Engineer: The target is an importin N-terminal domain-containing protein from Pentapetalae. Its site is a mostly helical surface, faced by a 63-residue minibinder.

Target: MAEVTLIAHLLNQTLSPDAAAVRAATDELDRLSPTPHFPFHLLSISTGGENQGQKIAAATYLKNHTRRNVDSSGATPSNVSKEFKDQLMQALLQVEFPVLKILVEVFRVVAAADFVKQSLWPDLVPNLQSAIQNSHLINDPFSIF

Starting binder: MIRRIDDRFAVQIYILLSSVLELLRDARHDGDHDGDDDDELEDIIRFLLRFVRRELRRLRRRD

In silico complex, binder last:
């Protein structure tokens, strides 16, 4: 069983009306949270989860995880990889609005730390510009250039 | 549907660009004193926002 499948199961248990089940699942998620791919698994479930509730739960946990582990003031060096930033950008451009609202908070925390304070995300604006260009080439390639 | 995908994409891009602009402006208010150096970056972001807003109006007029 892949680690992402376990995390998805635990996230489903956090949606239970049974408070003991919710607490047990949250404790197990917290135990898994230091593992290297944990934020990538949450991001994956936010985009491809079984249902909207699970996607929202994954995005919510990722938001709280990001807030605890990324210092938006820039005083502590960021551990957010380029690979995560790239996957976050892809997710932000494909998820439905209820999930988007939550992932934008993840985006704001990482951008405040790594783009505004630390200059660790030089591709942010070029990637947004490129996404606009690629979309616009379908409709009107001359309107932006 | 291609046009609905474009409209959703444009809203997503608008939200992200607006967030970046807000973060840059918030950094100025915290006394970072890089206002003149950041003006070119904000100008690029404002240009992209104007473009996306225009595209959103264009797409929605077809409804």
């Amino acid at each position: 069983m892949a680690e992402v499948t376990l995390i998805a199961h635990l996230l489903n248990q956090t949606l239970s009306p049974d408070a003991a089940a919710v607490r047990a699942a949250t404790d197990e998620l917290d135990r898994l949270s230091p593992t290297p791919h944990f934020p990538f698994h949450l991001l994956s479930i936010s985009t491809g989860g079984e249902n909207q509730g699970q996607k929202i739960a994954a995005a919510t946990y990722l938001k709280n995880h990001t807030r605890r582990n990324v210092d938006s003031s820039g005083a502590t060096p960021s551990n957010v990889s380029k690979e995560f930033k790239d996957q976050l950008m892809q997710a932000l451009l494909q998820v439905e609005f209820p999930v988007l609202k939550i992932l934008v908070e993840v985006f704001r925390v990482v951008a405040a730390a790594d783009f505004v304070k630390q200059s660790l995300w030089p591709d942010l604006v070029p990637n947004l510009q490129s996404a606009i260009q690629n979309s616009h080439l379908i409709n009107d390639p001359f309107s932006i250039f | 549907m291609i046009r609905r995908i474009d409209d959703r994409f444009a809203v997503q891009i608008y939200i992200l660009l607006s967030s970046v602009l807000e973060l840059l402006r918030d950094a100025r208010h915290d006394g970072d004193h890089d206002g003149d150096d950041d003006d070119e970056l904000e100008d690029i972001i404002r240009f992209l926002l104007r473009f996306v807003r225009r595209e959103l109006r264009r797409l929605r007029r077809r409804d």

Analyst: Structures and outcomes alike are computed: a prediction, not an assay, decides each verdict. Each step mutates the incumbent, the best binder so far. Residues we mention up to 63 are the binder's; higher numbers are the target's.

Engineer: Binder F51 rests on target I132 and H136, and E55 grazes H136. Does F51Q+E55A bind more tightly than the start?

Analyst: No, predicted binding is essentially unchanged. Q51 has no lasting contact, but A55, F9 and A10 reach L137, perhaps compensating.

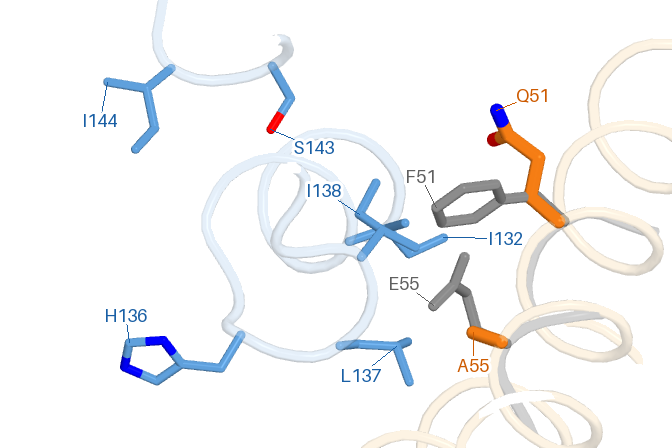
F51Q+E55A near I132, H136 and L137, with old side chains gray, new ones orange and target residues blue. These views use one predicted model apiece and draw its polar contacts as dashes; the description keeps to bonds found in a majority of the models.

Engineer: L16 sits against L92, F107 and L128, and L48 against Q129 and I132. Does L16Y+L48Y give the target a stronger partner?

Analyst: No, a far weaker one is predicted, with no reliable placement. Tyrosine may be too bulky and polar for the hydrophobic patch around position 16, though either mutation could be responsible.

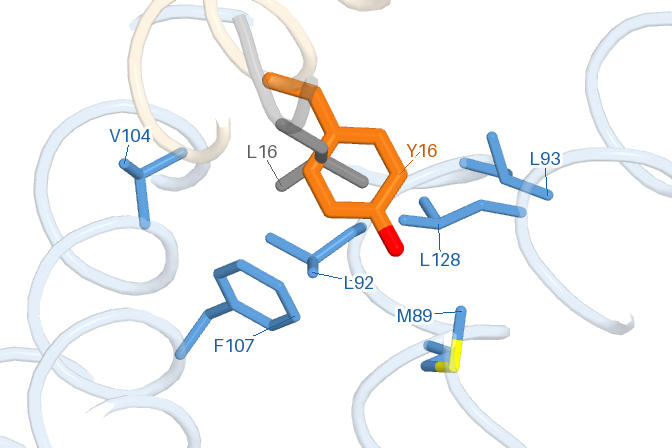
L16Y among target L92, F107 and L128.

Engineer: I15 touches V104, and V52 touches I132. With I15L+V52A, is binding tightened or loosened?

Analyst: Greatly loosened, by the look of the prediction. L15 adds L100, but A52 leaves I132, while I13 loses L93 and F51 loses H136. Thinner hydrophobic packing may explain it.

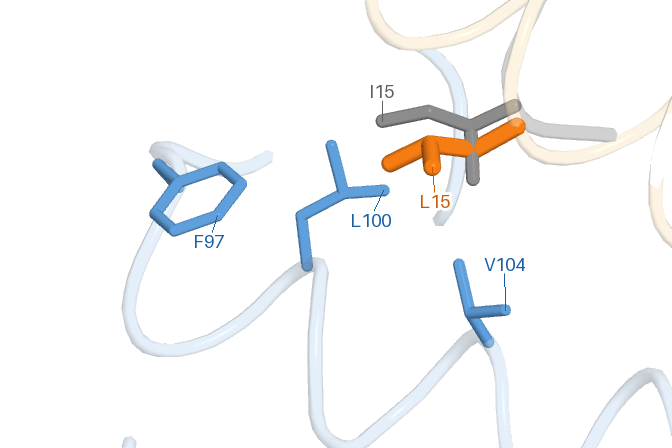
I15L beside target F97, L100 and V104.

Engineer: F51Y+R54S changes the ring on I132 and H136, plus an arginine with no steady contact. Does it bind more tightly?

Analyst: No, computed binding is about the same. Y51 keeps both contacts and hydrogen-bonds to H136, which may merely replace a bond to water.

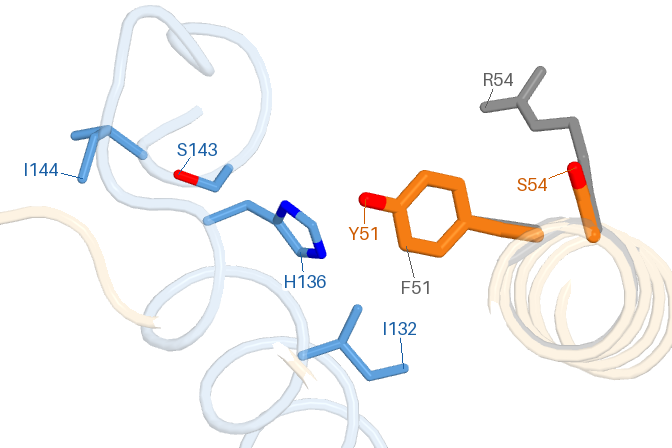
F51Y+R54S with target I132 and H136.

Engineer: L23 lies against R108, A111 and A112, and D30 brushes K117. Does L23Y+D30E make a stronger partner?

Analyst: No, a much weaker one in the prediction. Its placement is uncertain, so I can only suggest that tyrosine crowds the target helix at those alanines.

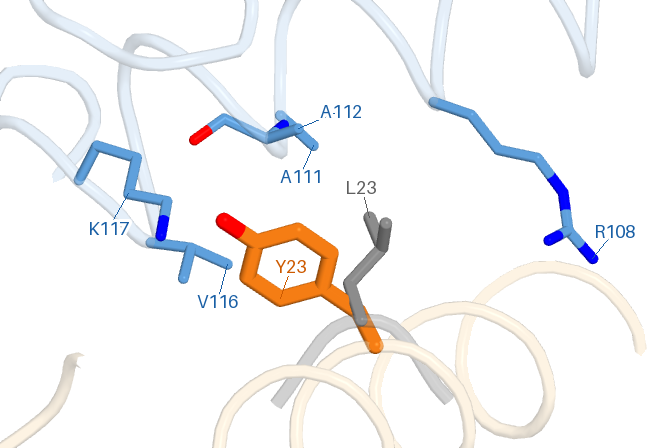
L23Y, overlaid on the earlier design's pose, near target R108, A111 and A112.

Engineer: D6Y+L23V shrinks that same leucine and replaces an aspartate without a steady partner. Tightened or loosened?

Analyst: Sharply loosened, as modelled. Y6 reaches S135, H136 and L137, while V23 trades A111 for V116, and F9 and I13 lose some packing. Valine may fit less well, but Y6 could also shift the helix.

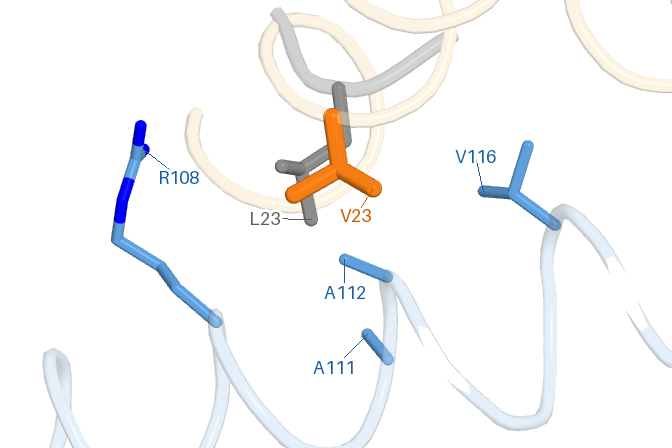
L23V facing target R108, A111, A112 and V116.

Engineer: L16M+E22R alters the leucine on L92, F107 and L128, and the glutamate salt-bridged to R108. Is binding tighter?

Analyst: No, predicted binding is far weaker. M16 adds M89 and L93, but the salt bridge disappears and S19 leaves R108. Methionine's flexibility may be costly, though this pair cannot separate that from the charge reversal.

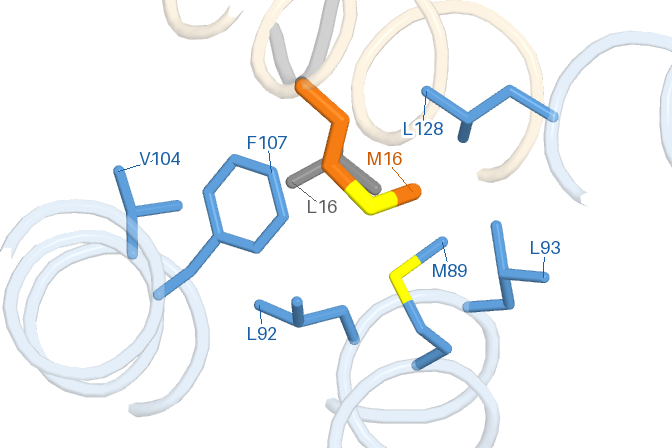
L16M among target M89, L92, L93 and F107.

Engineer: Q12 hydrogen-bonds to the backbone of L92 and V95, and L41 leans on F115 and V125. Does Q12N+L41K give a stronger partner?

Analyst: Yes, a stronger one is predicted, and it becomes the incumbent. N12 keeps both bonds with a shorter side chain. K41 stays against F115 and bonds to its backbone, while I15 moves from V104 to F97 and L100. Less flexibility at 12 or the new polar anchor at 41 could account for the gain.

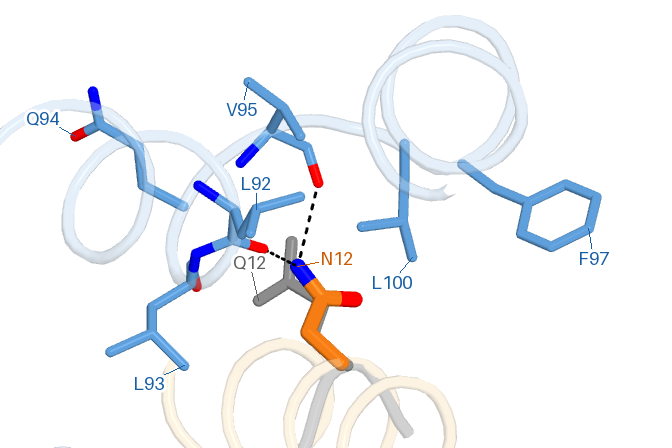
Q12N beside target L92, V95 and L100.

Engineer: A27 grazes V116 and K117, while L48 covers Q129 and I132. Does A27E+L48A tighten or loosen binding?

Analyst: It loosens it, by the prediction. E27 forms a salt bridge with K117, but A48 scarcely reaches I132, and I15 loses F97 and L100. The lost packing probably outweighs the charge pair.

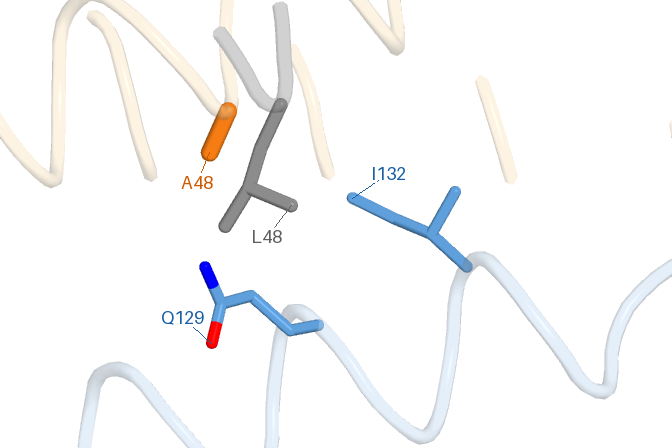
L48A opposite target Q129 and I132.

Engineer: Neither A10 nor D38 has a steady target contact. Does A10L+D38I bind more tightly than the incumbent?

Analyst: Yes, it is predicted to, and both mutations carry forward. L10 meets S135 and I38 brushes V116; K41 gains a hydrogen bond to S119, and I44 reaches V125. The new hydrophobic side chains may extend the interface, though neither earns the credit alone.

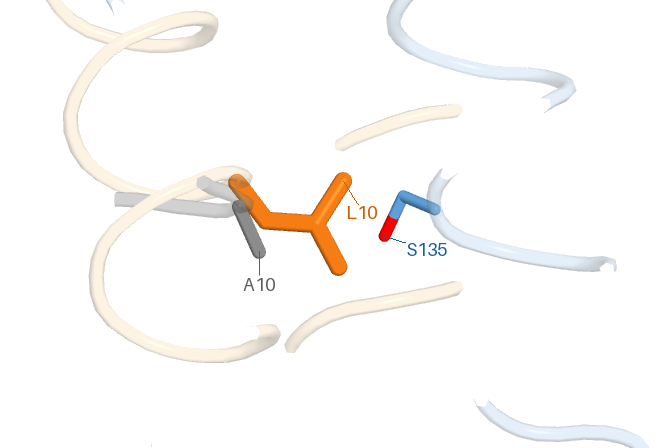
A10L next to target S135.

Engineer: F9 contacts L93, A131 and S135, whereas S18 has no regular partner. Is F9A+S18L stronger?

Analyst: No, equivalent as computed. A9 retains only L93, and L18 stays unengaged. The ring seems dispensable here, perhaps because L10 also covers S135.

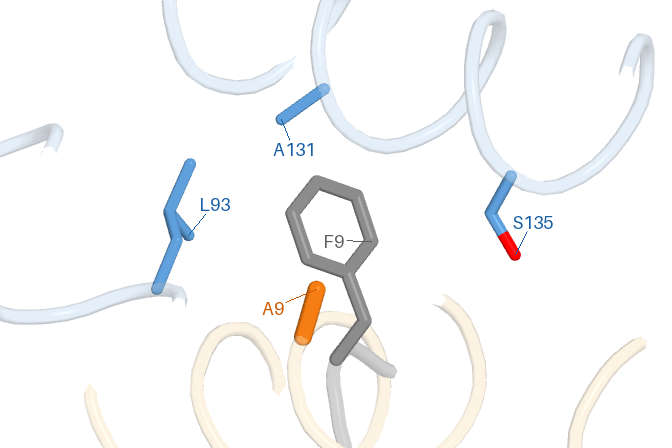
F9A near target L93, A131 and S135.

Engineer: D6 now touches I138 and hydrogen-bonds to N139, while D7 holds nothing steadily. Tightened or loosened with D6Q+D7L?

Analyst: Seemingly neither, in the prediction. Q6 keeps only I138 and L7 finds no partner, suggesting that the N139 bond matters little.

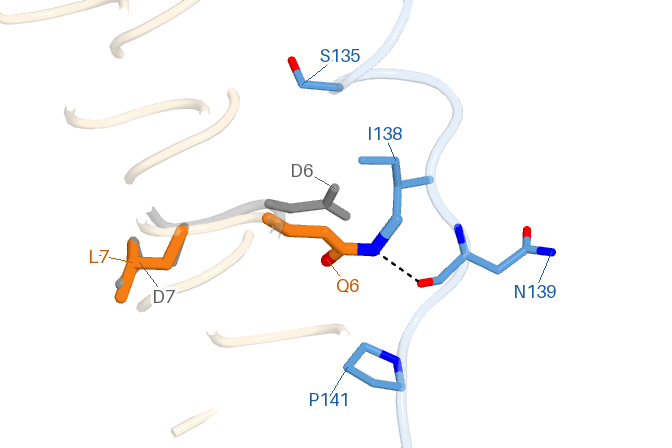
D6Q+D7L with target I138 and N139.

Engineer: D37 skims V116 and S119, and F51 rests on I132. Does D37G+F51Q bind more tightly?

Analyst: No, modelled binding hardly changes. G37 loses contact, and Q51 only brushes Q129 and I132. Again, position 51 appears not to need a ring.

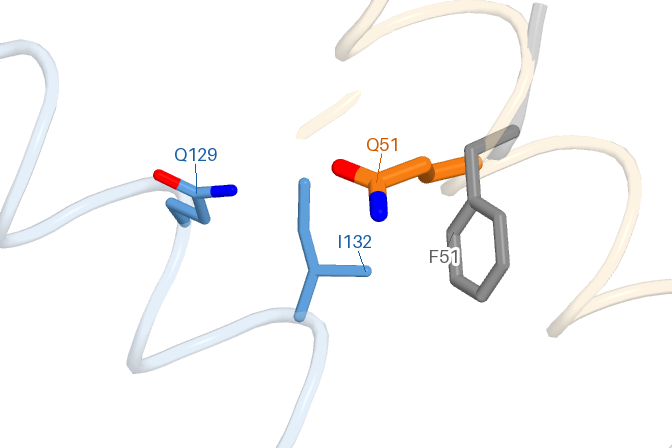
F51Q beside target Q129 and I132.

Engineer: N12 bonds to the backbone of L92 and V95, and L23 covers R108, A111 and A112. Does N12L+L23Q make a stronger partner?

Analyst: No, a weaker one is expected. L12 touches L92 and L93, but its side chain cannot hydrogen-bond. Q23 bonds to the R108 backbone yet loses A111, and R8 loses E96. Both polarity swaps plausibly mismatch their surroundings.

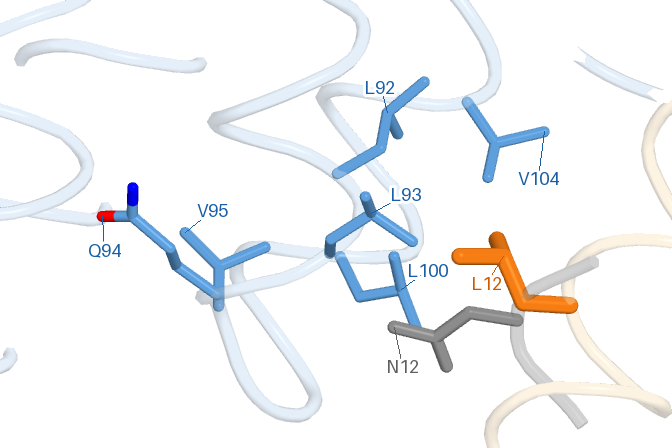
N12L near target L92, L93 and V95.

Engineer: L23K+H33E changes that leucine again, plus a loop histidine lying on K117. Is binding tightened or loosened?

Analyst: Loosened, going by the prediction. E33 still touches K117, but K23 loses A111 and puts positive charge beside R108, where repulsion is a likely cost.

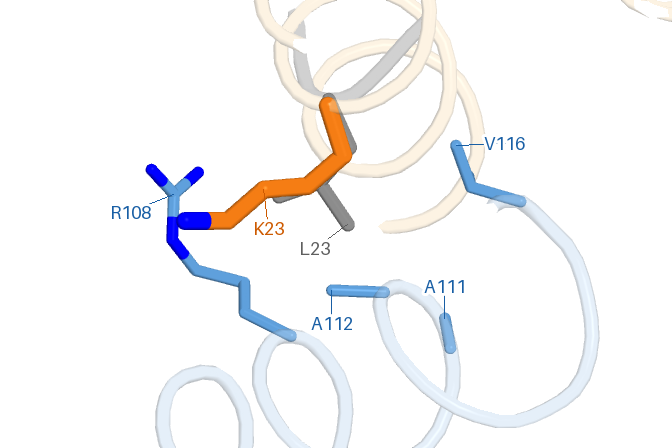
L23K facing target R108, A111 and A112.

Engineer: A27 grazes V116 and K117, and K41 bonds to S119 and the F115 backbone. Does A27L+K41F bind more tightly?

Analyst: No, computed binding is far weaker. L27 meets V116, and F41 lies on F115 and V125, without lysine's hydrogen bonds. Hydrophobic contact apparently cannot replace them, although L27 may share the blame.

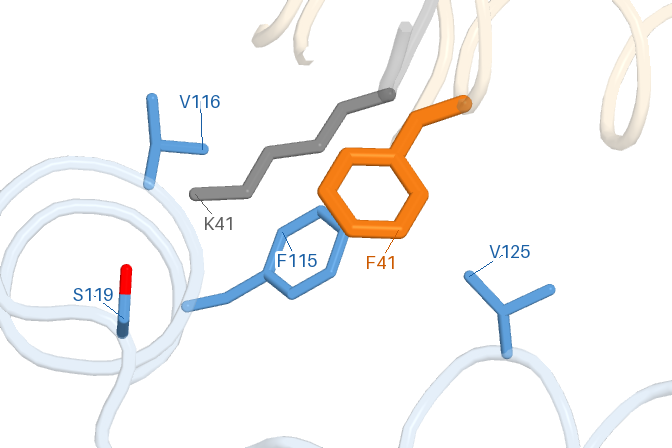
K41F among target F115, S119 and V125.

Engineer: I2 just reaches I138, and L48 sits on Q129 and I132. Does I2L+L48F give a stronger partner?

Analyst: No, an equivalent one is predicted. L2 loses contact, while F48 adds V125 and F145. There seems to be room for a ring at 48, without clear benefit.

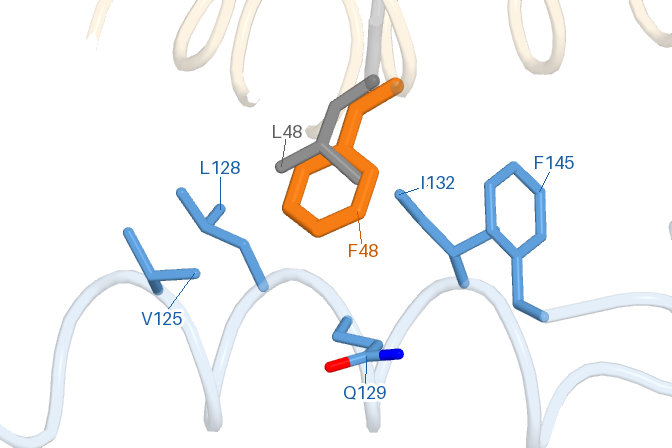
L48F with target V125, Q129, I132 and F145.

Engineer: L17 lightly touches L128 and I132, and E22 pairs with R108. Tightened or loosened with L17I+E22Q?

Analyst: Seemingly neither, as modelled. I17 keeps those light contacts, and Q22 only grazes R108, so the salt bridge looks optional.

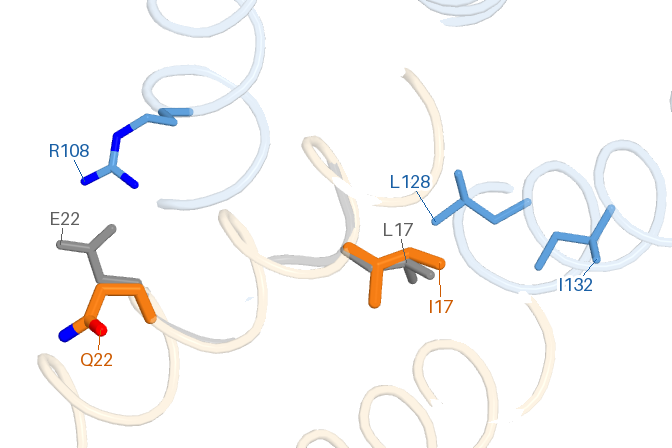
L17I+E22Q near target R108, L128 and I132.

Engineer: R8 forms a salt bridge with E96, as E22 does with R108. Does R8M+E22R bind more tightly?

Analyst: No, predicted binding is essentially unchanged. M8 lies against Q94 and E96, while R22 sits near the like-charged R108. The contacts don't explain this tolerance, but it hints that L16M drove the earlier loss with L16M+E22R, albeit in a different background.

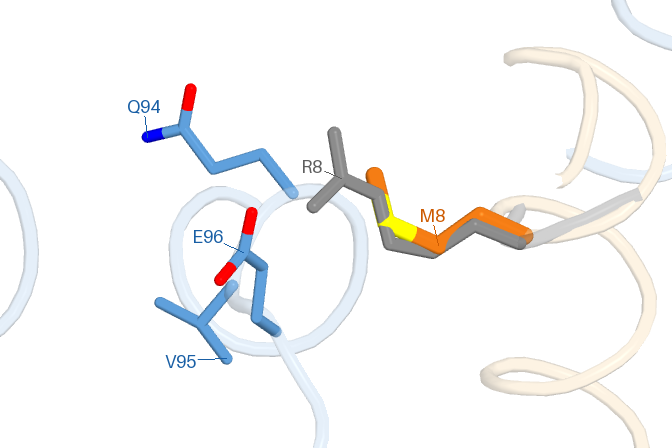
R8M beside target Q94, V95 and E96.

Engineer: Which design comes out best overall?

Analyst: The one carrying A10L+Q12N+D38I+L41K, predicted to bind far better than the start, with a confidently modelled interface.

Its sequence: MIRRIDDRFLVNIYILLSSVLELLRDARHDGDHDGDDIDEKEDIIRFLLRFVRRELRRLRRRD

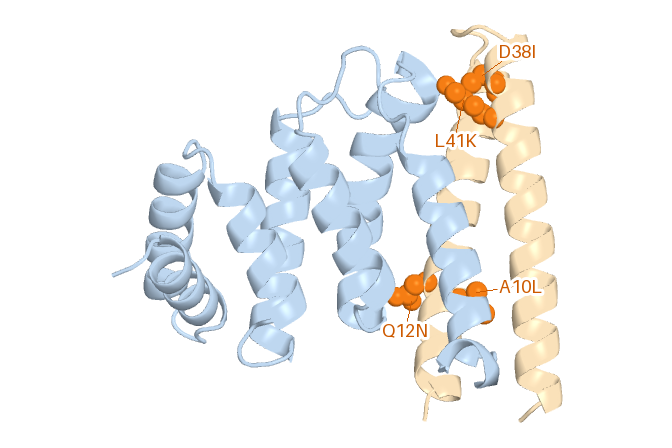
The final complex, with the target pale blue, the binder pale orange and side chains that differ from the start as orange spheres.

Engineer: What does this target want from a binder?

Analyst: Mutations come in pairs here, so single-position preferences are inferences. On the binder's first helix, the predictions favor a short amide at 12 for the backbone of target L92 and V95, leucine at 16 against L92, F107 and L128, and leucine at 23 over R108, A111 and A112. On the second, they favor lysine at 41 for target F115 and S119, and a sizeable hydrophobic side chain at 48 on I132. They also favor keeping L10 with I38, and I15 with V52.

The rings at 9 and 51 and the salt bridges from 8 and 22 look negotiable. The predictions argue against tyrosine or methionine at 16, aromatic, smaller or polar replacements at 23, alanine at 48 or 52, and giving up the hydrogen bonds at 12 and 41 for hydrophobic contact.